# Side chains at the interface of a minibinder and a phosphoglycerate mutase family protein

The target, a phosphoglycerate mutase family protein from the Terrabacteria group, possibly one domain of it: MQIYFIRHGRTQYNLEHRFQGGRADSPLVASGIDGAKAAGDYLRTTQFSAVYSSPQQRALDTAKYIVAANQWQPPIQIDDGLREFDFGDWDGKQEAEVQPQSYAQVIFTKPAEYRPELAGGGESYADFVTRTTSTLHRLIDQVGVASTQPLLIVSHGLVTTMTVKALMGVPVAELRAPFVVDGQVMKTVGHGIVDNDSLTVLSTTDNQHFELTTWNETGYLK

The starting binder, 88 residues long: NKDYKNLIQAVRQGFNNSVFNFIAYFTDEELEAALKDSLLTEEQKETLRKIIKAYKKWAAGELSEDEREDLAELFKSDNGQDGFGVQF

A model of the two together, with the target as the first chain:
């Protein structure tokens, strides 16, 4: 079975360099909409076994553009387990606005040491990865791992990046570190995440062992 | 993987955002060794110097919004997306 991950298109908060996690949202910008349409055109002839979206509007809007271009017009199912990392009260703030300022670097460089109660609240990295990997395992079980039609998940930068890394055996302490697979350094943006409107693909035969077949594909974006 | 060879590979590939994220995991001595590595061109070494400087200013809380805008081209992704530092 293949699992396709799409990170939602570029948003206003992405342009403003603001935290945008489980509590904040902003609209797709024109380039984010164009990228979602391009992803939809790229996937036009793919018959998905199911399409799941994060409940957050930026992901749902991206999923709608993708499905609108698709030959099969599959229904979009919402799953709360696909929400972005919960930054707590830091959501909607620029990096310079969070307190304590020195702790902003901990969230980006020391994920195992990050304590939400010393920041804006929300999730630890360990709890986040437990939530997103458990969600993926459940969605794969609902479709059936033997399916020859891929599962599409439209969600977020941290959901995609850290679920894939965790399933590939990356420990919590390295979730923000550069990602290396079979001696190849994987391309990222920001603090070690996939691009907006990008495609990442995992494959599995048993819902326990995963192979990365595509990482952060952006060739269909202008 | 925080292996020195992976840092060199990232520099050679022009994965400047990944290089920025690598800096957190290497000592000053290791970074100086990378700046002398025979596998890097002089242009690649100059790019690495710029990224190390950007990282140190960011880590010190000294990187302004104007400086982030000036660095945007260095960290721009293949699809024209601004790739610098914080994207959430």

The site is mostly loops. One stretch, from target A173 to N196, mixes nonpolar residues such as V180 and V185 with charged ones such as E174 and K187. Other parts lie around target R7 to Q20 and E95 to T109. All structures are model-generated, and all binding effects are predicted from them rather than measured.

## The first helix and the loops

Problem: Binder F15 rests on target V185 and K187, and binder Q87 on target G190. What does F15Y/Q87F do?

Solution: The prediction hardly moves. The tyrosine adds target M186, and the phenylalanine adds target E95 and H191, but the broader contact brings no evident gain. The starting design stays.

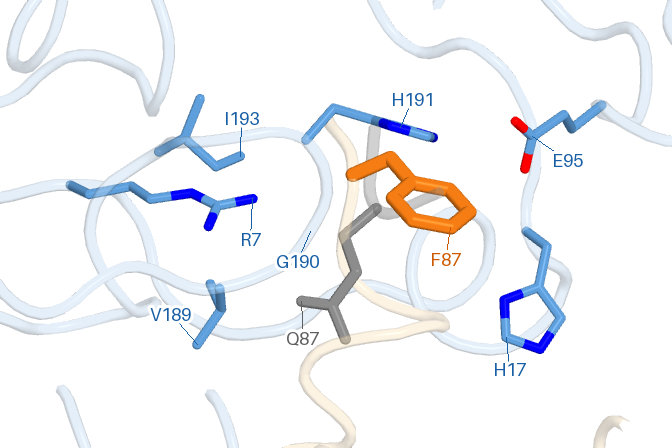
Q87F near target E95, G190 and H191, with the old side chain gray, the new one orange and target residues blue. These views use one predicted model apiece and draw its polar contacts as dashes; a bond that most other predictions lack is treated as absent in the text.

Problem: In the first helix, binder N6 lies against target V180 and V185. How does N6Y fare?

Solution: It comes out ahead in the prediction and becomes the running best. Y6 keeps both valines and reaches target G183. An aromatic ring probably covers this nonpolar patch better than a small polar amide.

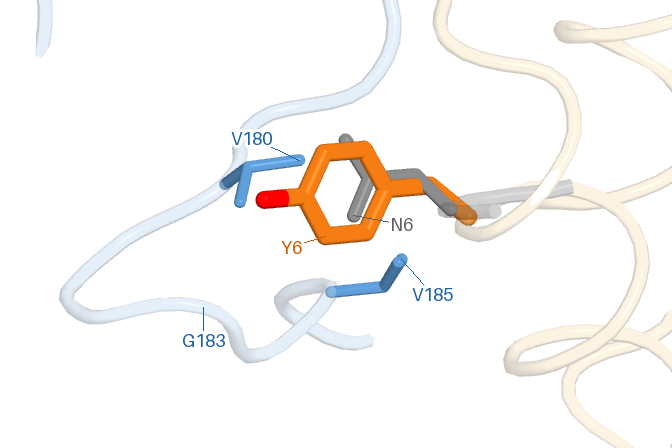
N6Y with target V180, G183 and V185.

Problem: Binder V86, in the C-terminal tail, only grazes target R7, N14 and H17. Does V86I matter?

Solution: It performs about equally in silico and is not kept. The isoleucine merely brushes target N14, so its extra carbon seems to find little to bury.

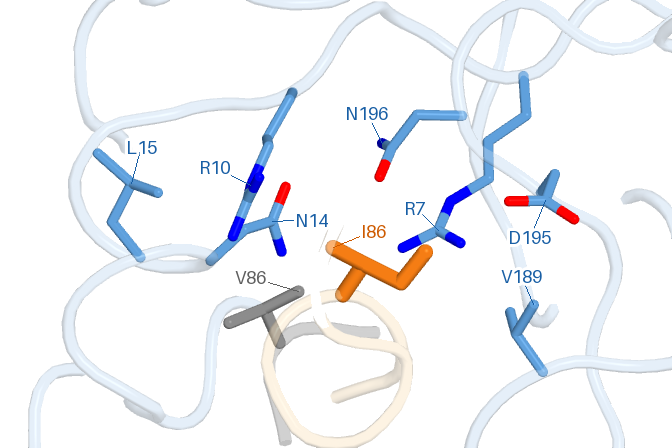
V86I near target R7, R10 and N14.

Problem: Binder D82 sits at the edge of target H17. What follows from D82A?

Solution: Binding is about as likely as before, by the model, and D82 stays. The alanine only skims target R10. Apparently the carboxylate contributes little here.

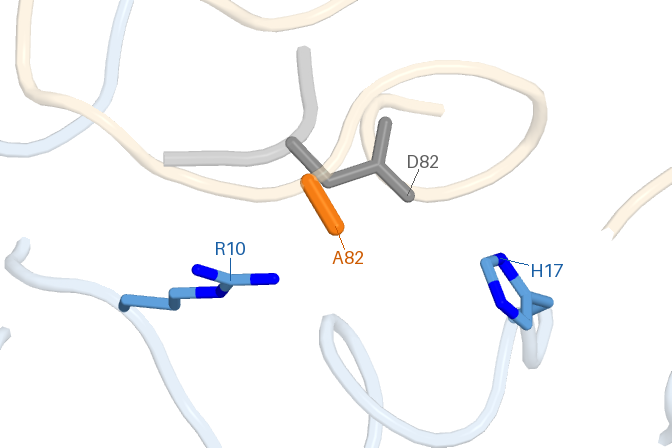
D82A with target R10 and H17.

Problem: Binder E65 makes faint contact with target H17 and Q94, and binder V86 with target R7, N14 and H17. What about E65H/V86S?

Solution: The pair is expected neither to help nor to hurt, and is set aside. The histidine remains peripheral. The serine's backbone hydrogen-bonds to target N14 and H17, an interaction that needs no particular side chain.

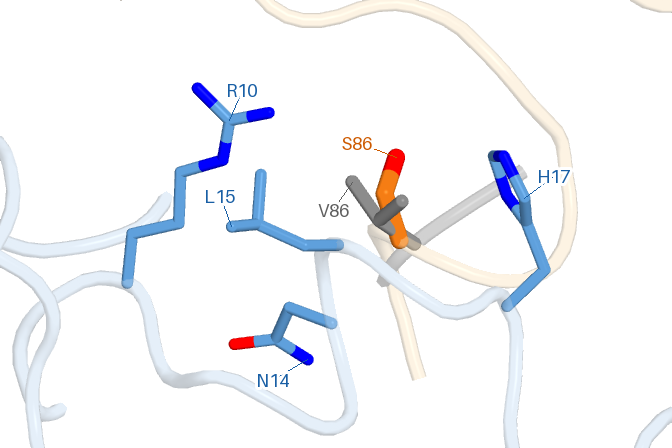
V86S near target N14 and H17.

Problem: Binder F15 leans on target K187. Binder F88 contacts target R18, F19, F87 and F108, while its backbone bonds to target R7 and N14. How does F15N/F88P compare?

Solution: It finishes level in the prediction and is not adopted. The asparagine keeps target K187 and bonds to the backbone of target M186. The proline retains both backbone bonds and touches target F19, Q20 and F87. These contacts may compensate for the lost aromatic rings.

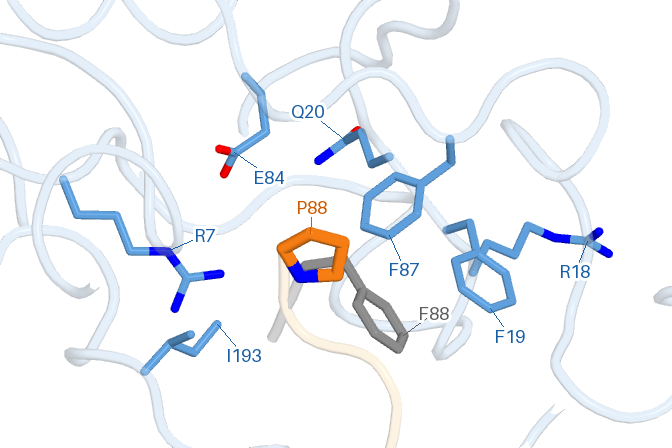
F88P with target R7, F19, Q20 and F87.

## The fourth helix and the loops

Problem: Binder W58 hydrogen-bonds to target E95 and nestles against target Q105, F108, T109 and H191. Binder G83 shares a backbone hydrogen bond with target G190. What is the effect of W58F/G83K?

Solution: This candidate underperforms in silico and is dropped. The phenylalanine retains only target F108 and H191, and lacks the ring NH to bond with E95. The lysine loses the G190 bond, perhaps because that geometry suits glycine. Either substitution could be responsible.

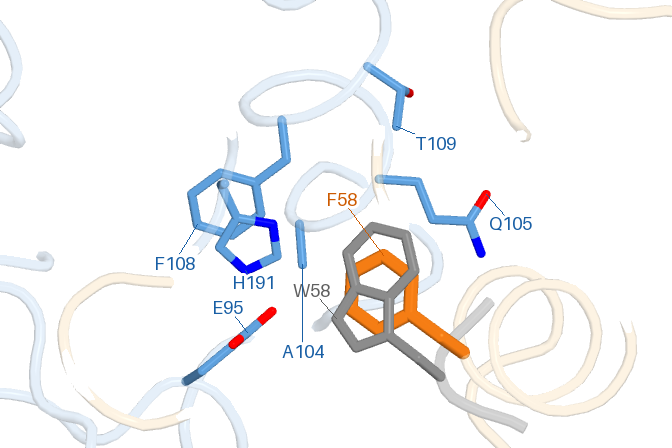
W58F with target E95, Q105, F108, T109 and H191.

Problem: Binder F15 contacts target K187, and binder V86 lies loosely by target R7, N14 and H17. Where does F15Y/V86F land?

Solution: Behind in the prediction, so the running best holds. The tyrosine keeps K187, while the phenylalanine only grazes target H17, G190 and H191. Binder G83 and F88 lose backbone bonds, but others form, so the contacts give no clear explanation.

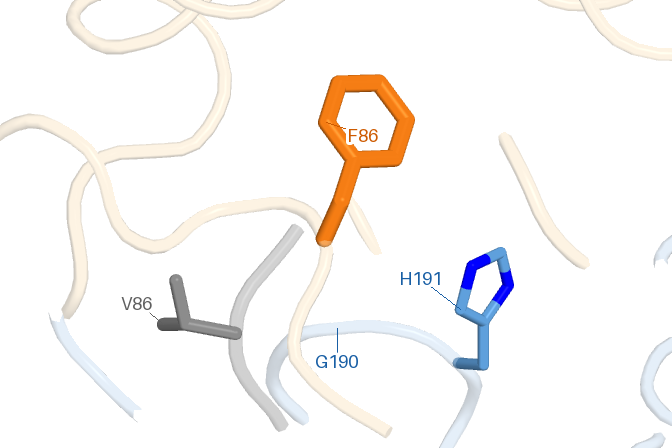
V86F near target G190 and H191, with the old binder laid onto the new pose.

Problem: Binder A59 brushes target Q105, and binder Q81 lies against target R10 and hydrogen-bonds to it. What happens with A59G/Q81F?

Solution: It is far less likely to bind, by the model, and is discarded. No reliable placement emerges, so new contacts cannot be read. Glycine may loosen the fourth helix, and phenylalanine cannot replace glutamine's side-chain hydrogen bonding, but neither cause is isolated.

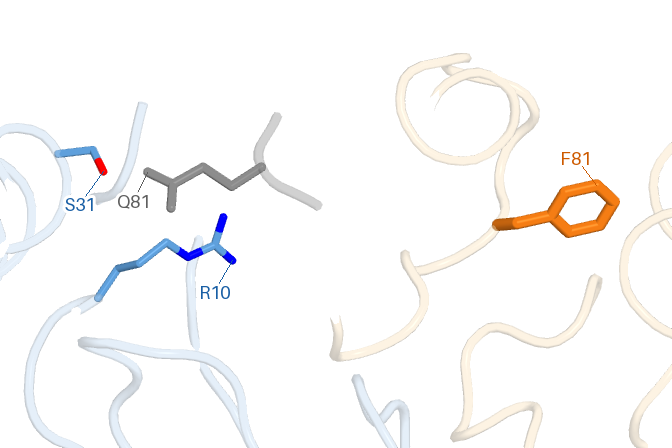
Q81F near target R10 and S31, with the variant laid onto the earlier design's pose.

## The N-terminal helices, the fourth helix and the tail

Problem: Binder D3 has no consistent partner, while binder S18 hydrogen-bonds to the side chain and backbone of target T188. What does D3K/S18E bring?

Solution: The pair outperforms the running best in silico and replaces it, carrying Y6 along. K3 forms a salt bridge with target E174. E18 keeps the T188 bonds and extends across target P178, V185 and K187, and binder N17 gains bonds to target T188 and G190. Better charge matching and a longer reach plausibly contribute, though the credit cannot be divided.

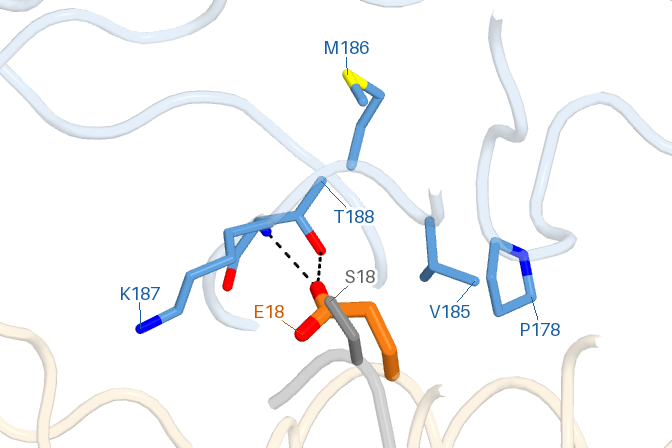
S18E with target P178, V185, K187 and T188.

Problem: Binder Y25 lies on target A177 and bonds to its backbone. Binder W58 bonds to target E95 and Q105 and contacts target F108, T109 and H191. How does Y25Q/W58L do?

Solution: It is expected to hurt and is not kept. The glutamine still touches A177 but loses the bond. The leucine touches only target E95 and Q99. Both unfavorable candidates lacking W58 suggest that its broad, hydrogen-bonding ring matters, although each carries a second substitution.

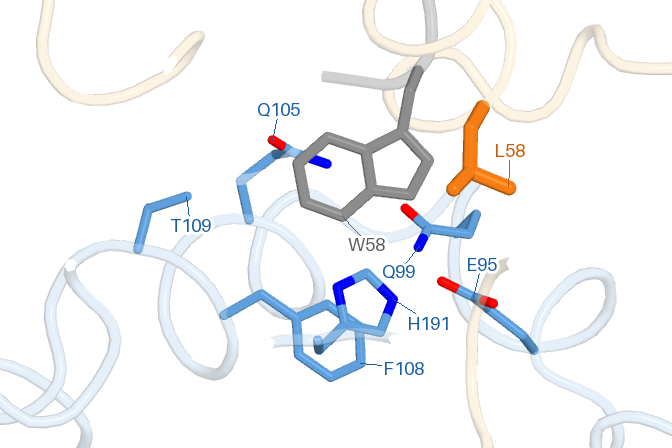
W58L with target E95, Q99, F108 and H191.

Problem: Binder G85 is only just in reach of target E95, G190 and H191. Does G85L shift the outcome?

Solution: The prediction is essentially unchanged, and glycine stays. The leucine settles on H191, and binder Q87 picks up contacts with target R7, H191 and I193. There seems to be room for bulk but little reward.

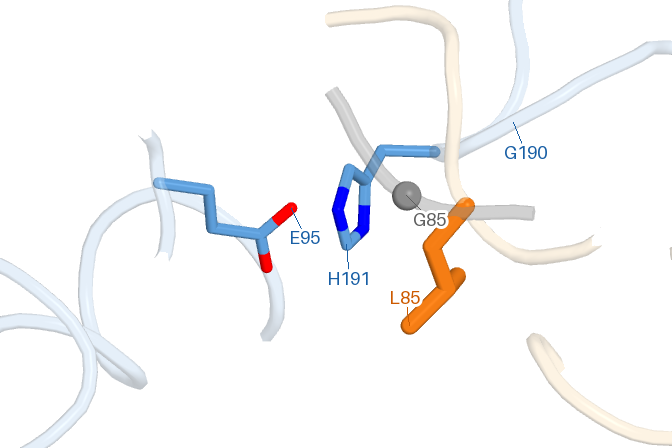
G85L with target E95, G190 and H191.

## Around target V185, K187 and H17

Problem: Binder Q9 hydrogen-bonds to the backbone of target G183 and V185, and binder D78 forms a salt bridge with target K187. What comes of Q9L/D78W?

Solution: It falls far behind in the prediction and is rejected. The leucine rests on V185 and the tryptophan on target K187 and D195, but the original polar links vanish, as does binder K3's salt bridge. Nonpolar contact probably cannot make up for these matched partners.

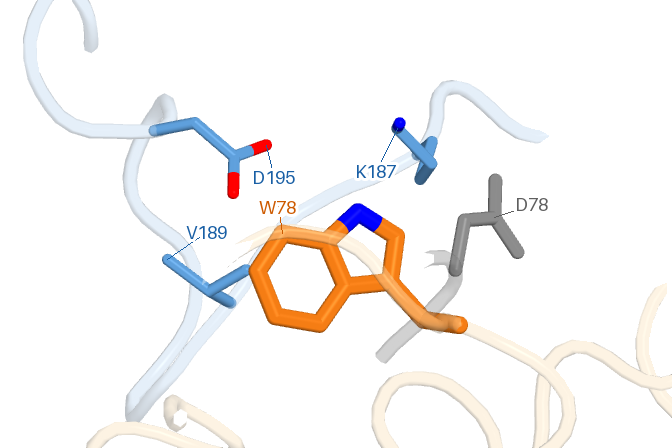
D78W near target K187 and D195, with the old binder laid onto the new pose.

Problem: In the current running best, binder V86 contacts target H17, R18, F19, E95 and F108, with a backbone bond to H17. What does V86F do alone?

Solution: It roughly ties in silico, and valine stays. The ring keeps only H17, while binder Q87 gains contacts with target R7, H191 and I193. The tail seems able to rearrange. Because the background differs, this does not settle why F15Y/V86F falls behind.

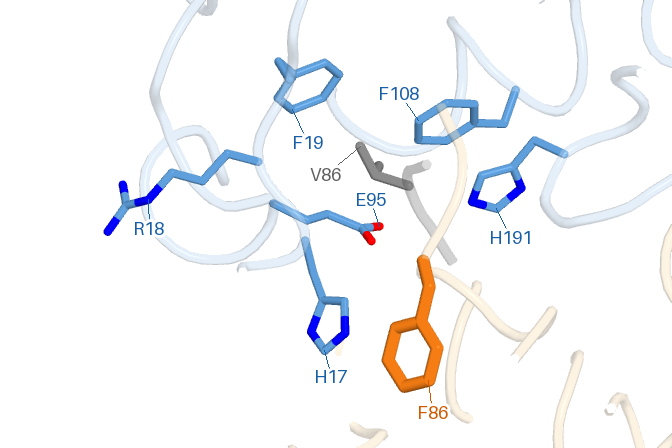
V86F with target H17, R18, F19 and F108.

Problem: Binder Y6 covers target V180, G183 and V185, and binder N79 rests on target L221. What does Y6P/N79D do?

Solution: Binding becomes much less likely, by the model, and the pair is dropped. The proline scarcely reaches the valines and may distort the first helix, where binder K3 loses its salt bridge and Q9 a hydrogen bond. The aspartate sits near the like charge of target D195. Both are plausible costs.

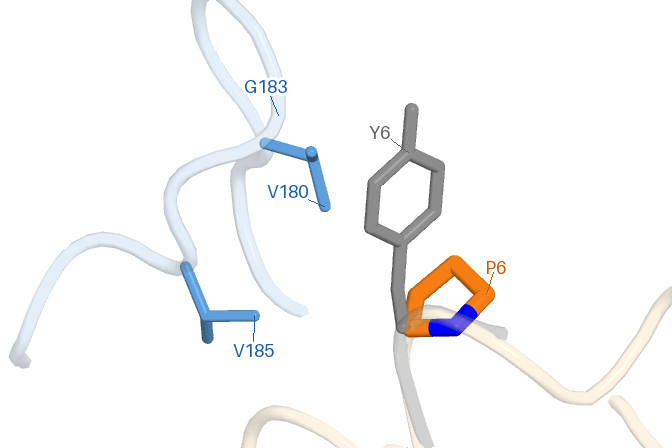
Y6P with target V180, G183 and V185.

## The whole interface

The overall best carries D3K/N6Y/S18E. It comes out far ahead of the start in the prediction, with a confidently modelled interface.

Its sequence: NKKYKYLIQAVRQGFNNEVFNFIAYFTDEELEAALKDSLLTEEQKETLRKIIKAYKKWAAGELSEDEREDLAELFKSDNGQDGFGVQF

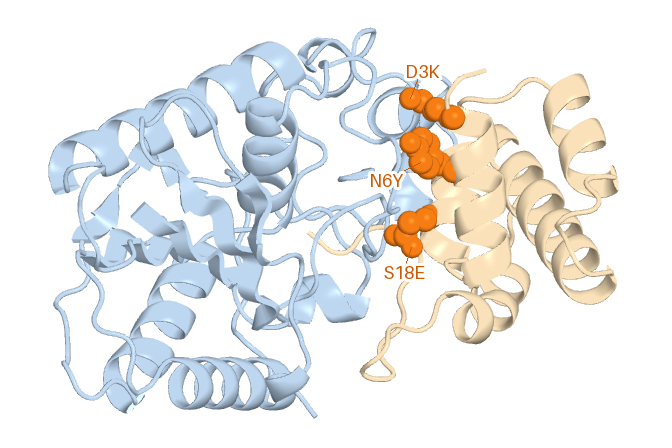
The final complex, with the target pale blue, the binder pale orange and side chains that differ from the start as orange spheres.

The predictions favor an aromatic ring at binder position 6, over target V180 and V185, the only gain traced to a single substitution. As a pair, they favor lysine at binder 3, facing target E174, and glutamate at binder 18, bonding to target T188 beside K187.

They also favor keeping several binder residues, on evidence from paired substitutions: W58 between target E95 and F108, Q9 on the backbone of target G183 and V185, D78 opposite target K187, and Q81 against target R10. Binder Y25 and G83 likewise supply hydrogen bonds that are absent from less favored candidates.

Binder positions 82 and 85 to 88 accept some variation, but extra bulk in the tail brings no predicted gain. The models suggest avoiding proline or glycine at the tested helical positions, a negative charge at binder 79 near target D195, and greasy side chains in place of those that make hydrogen bonds or salt bridges.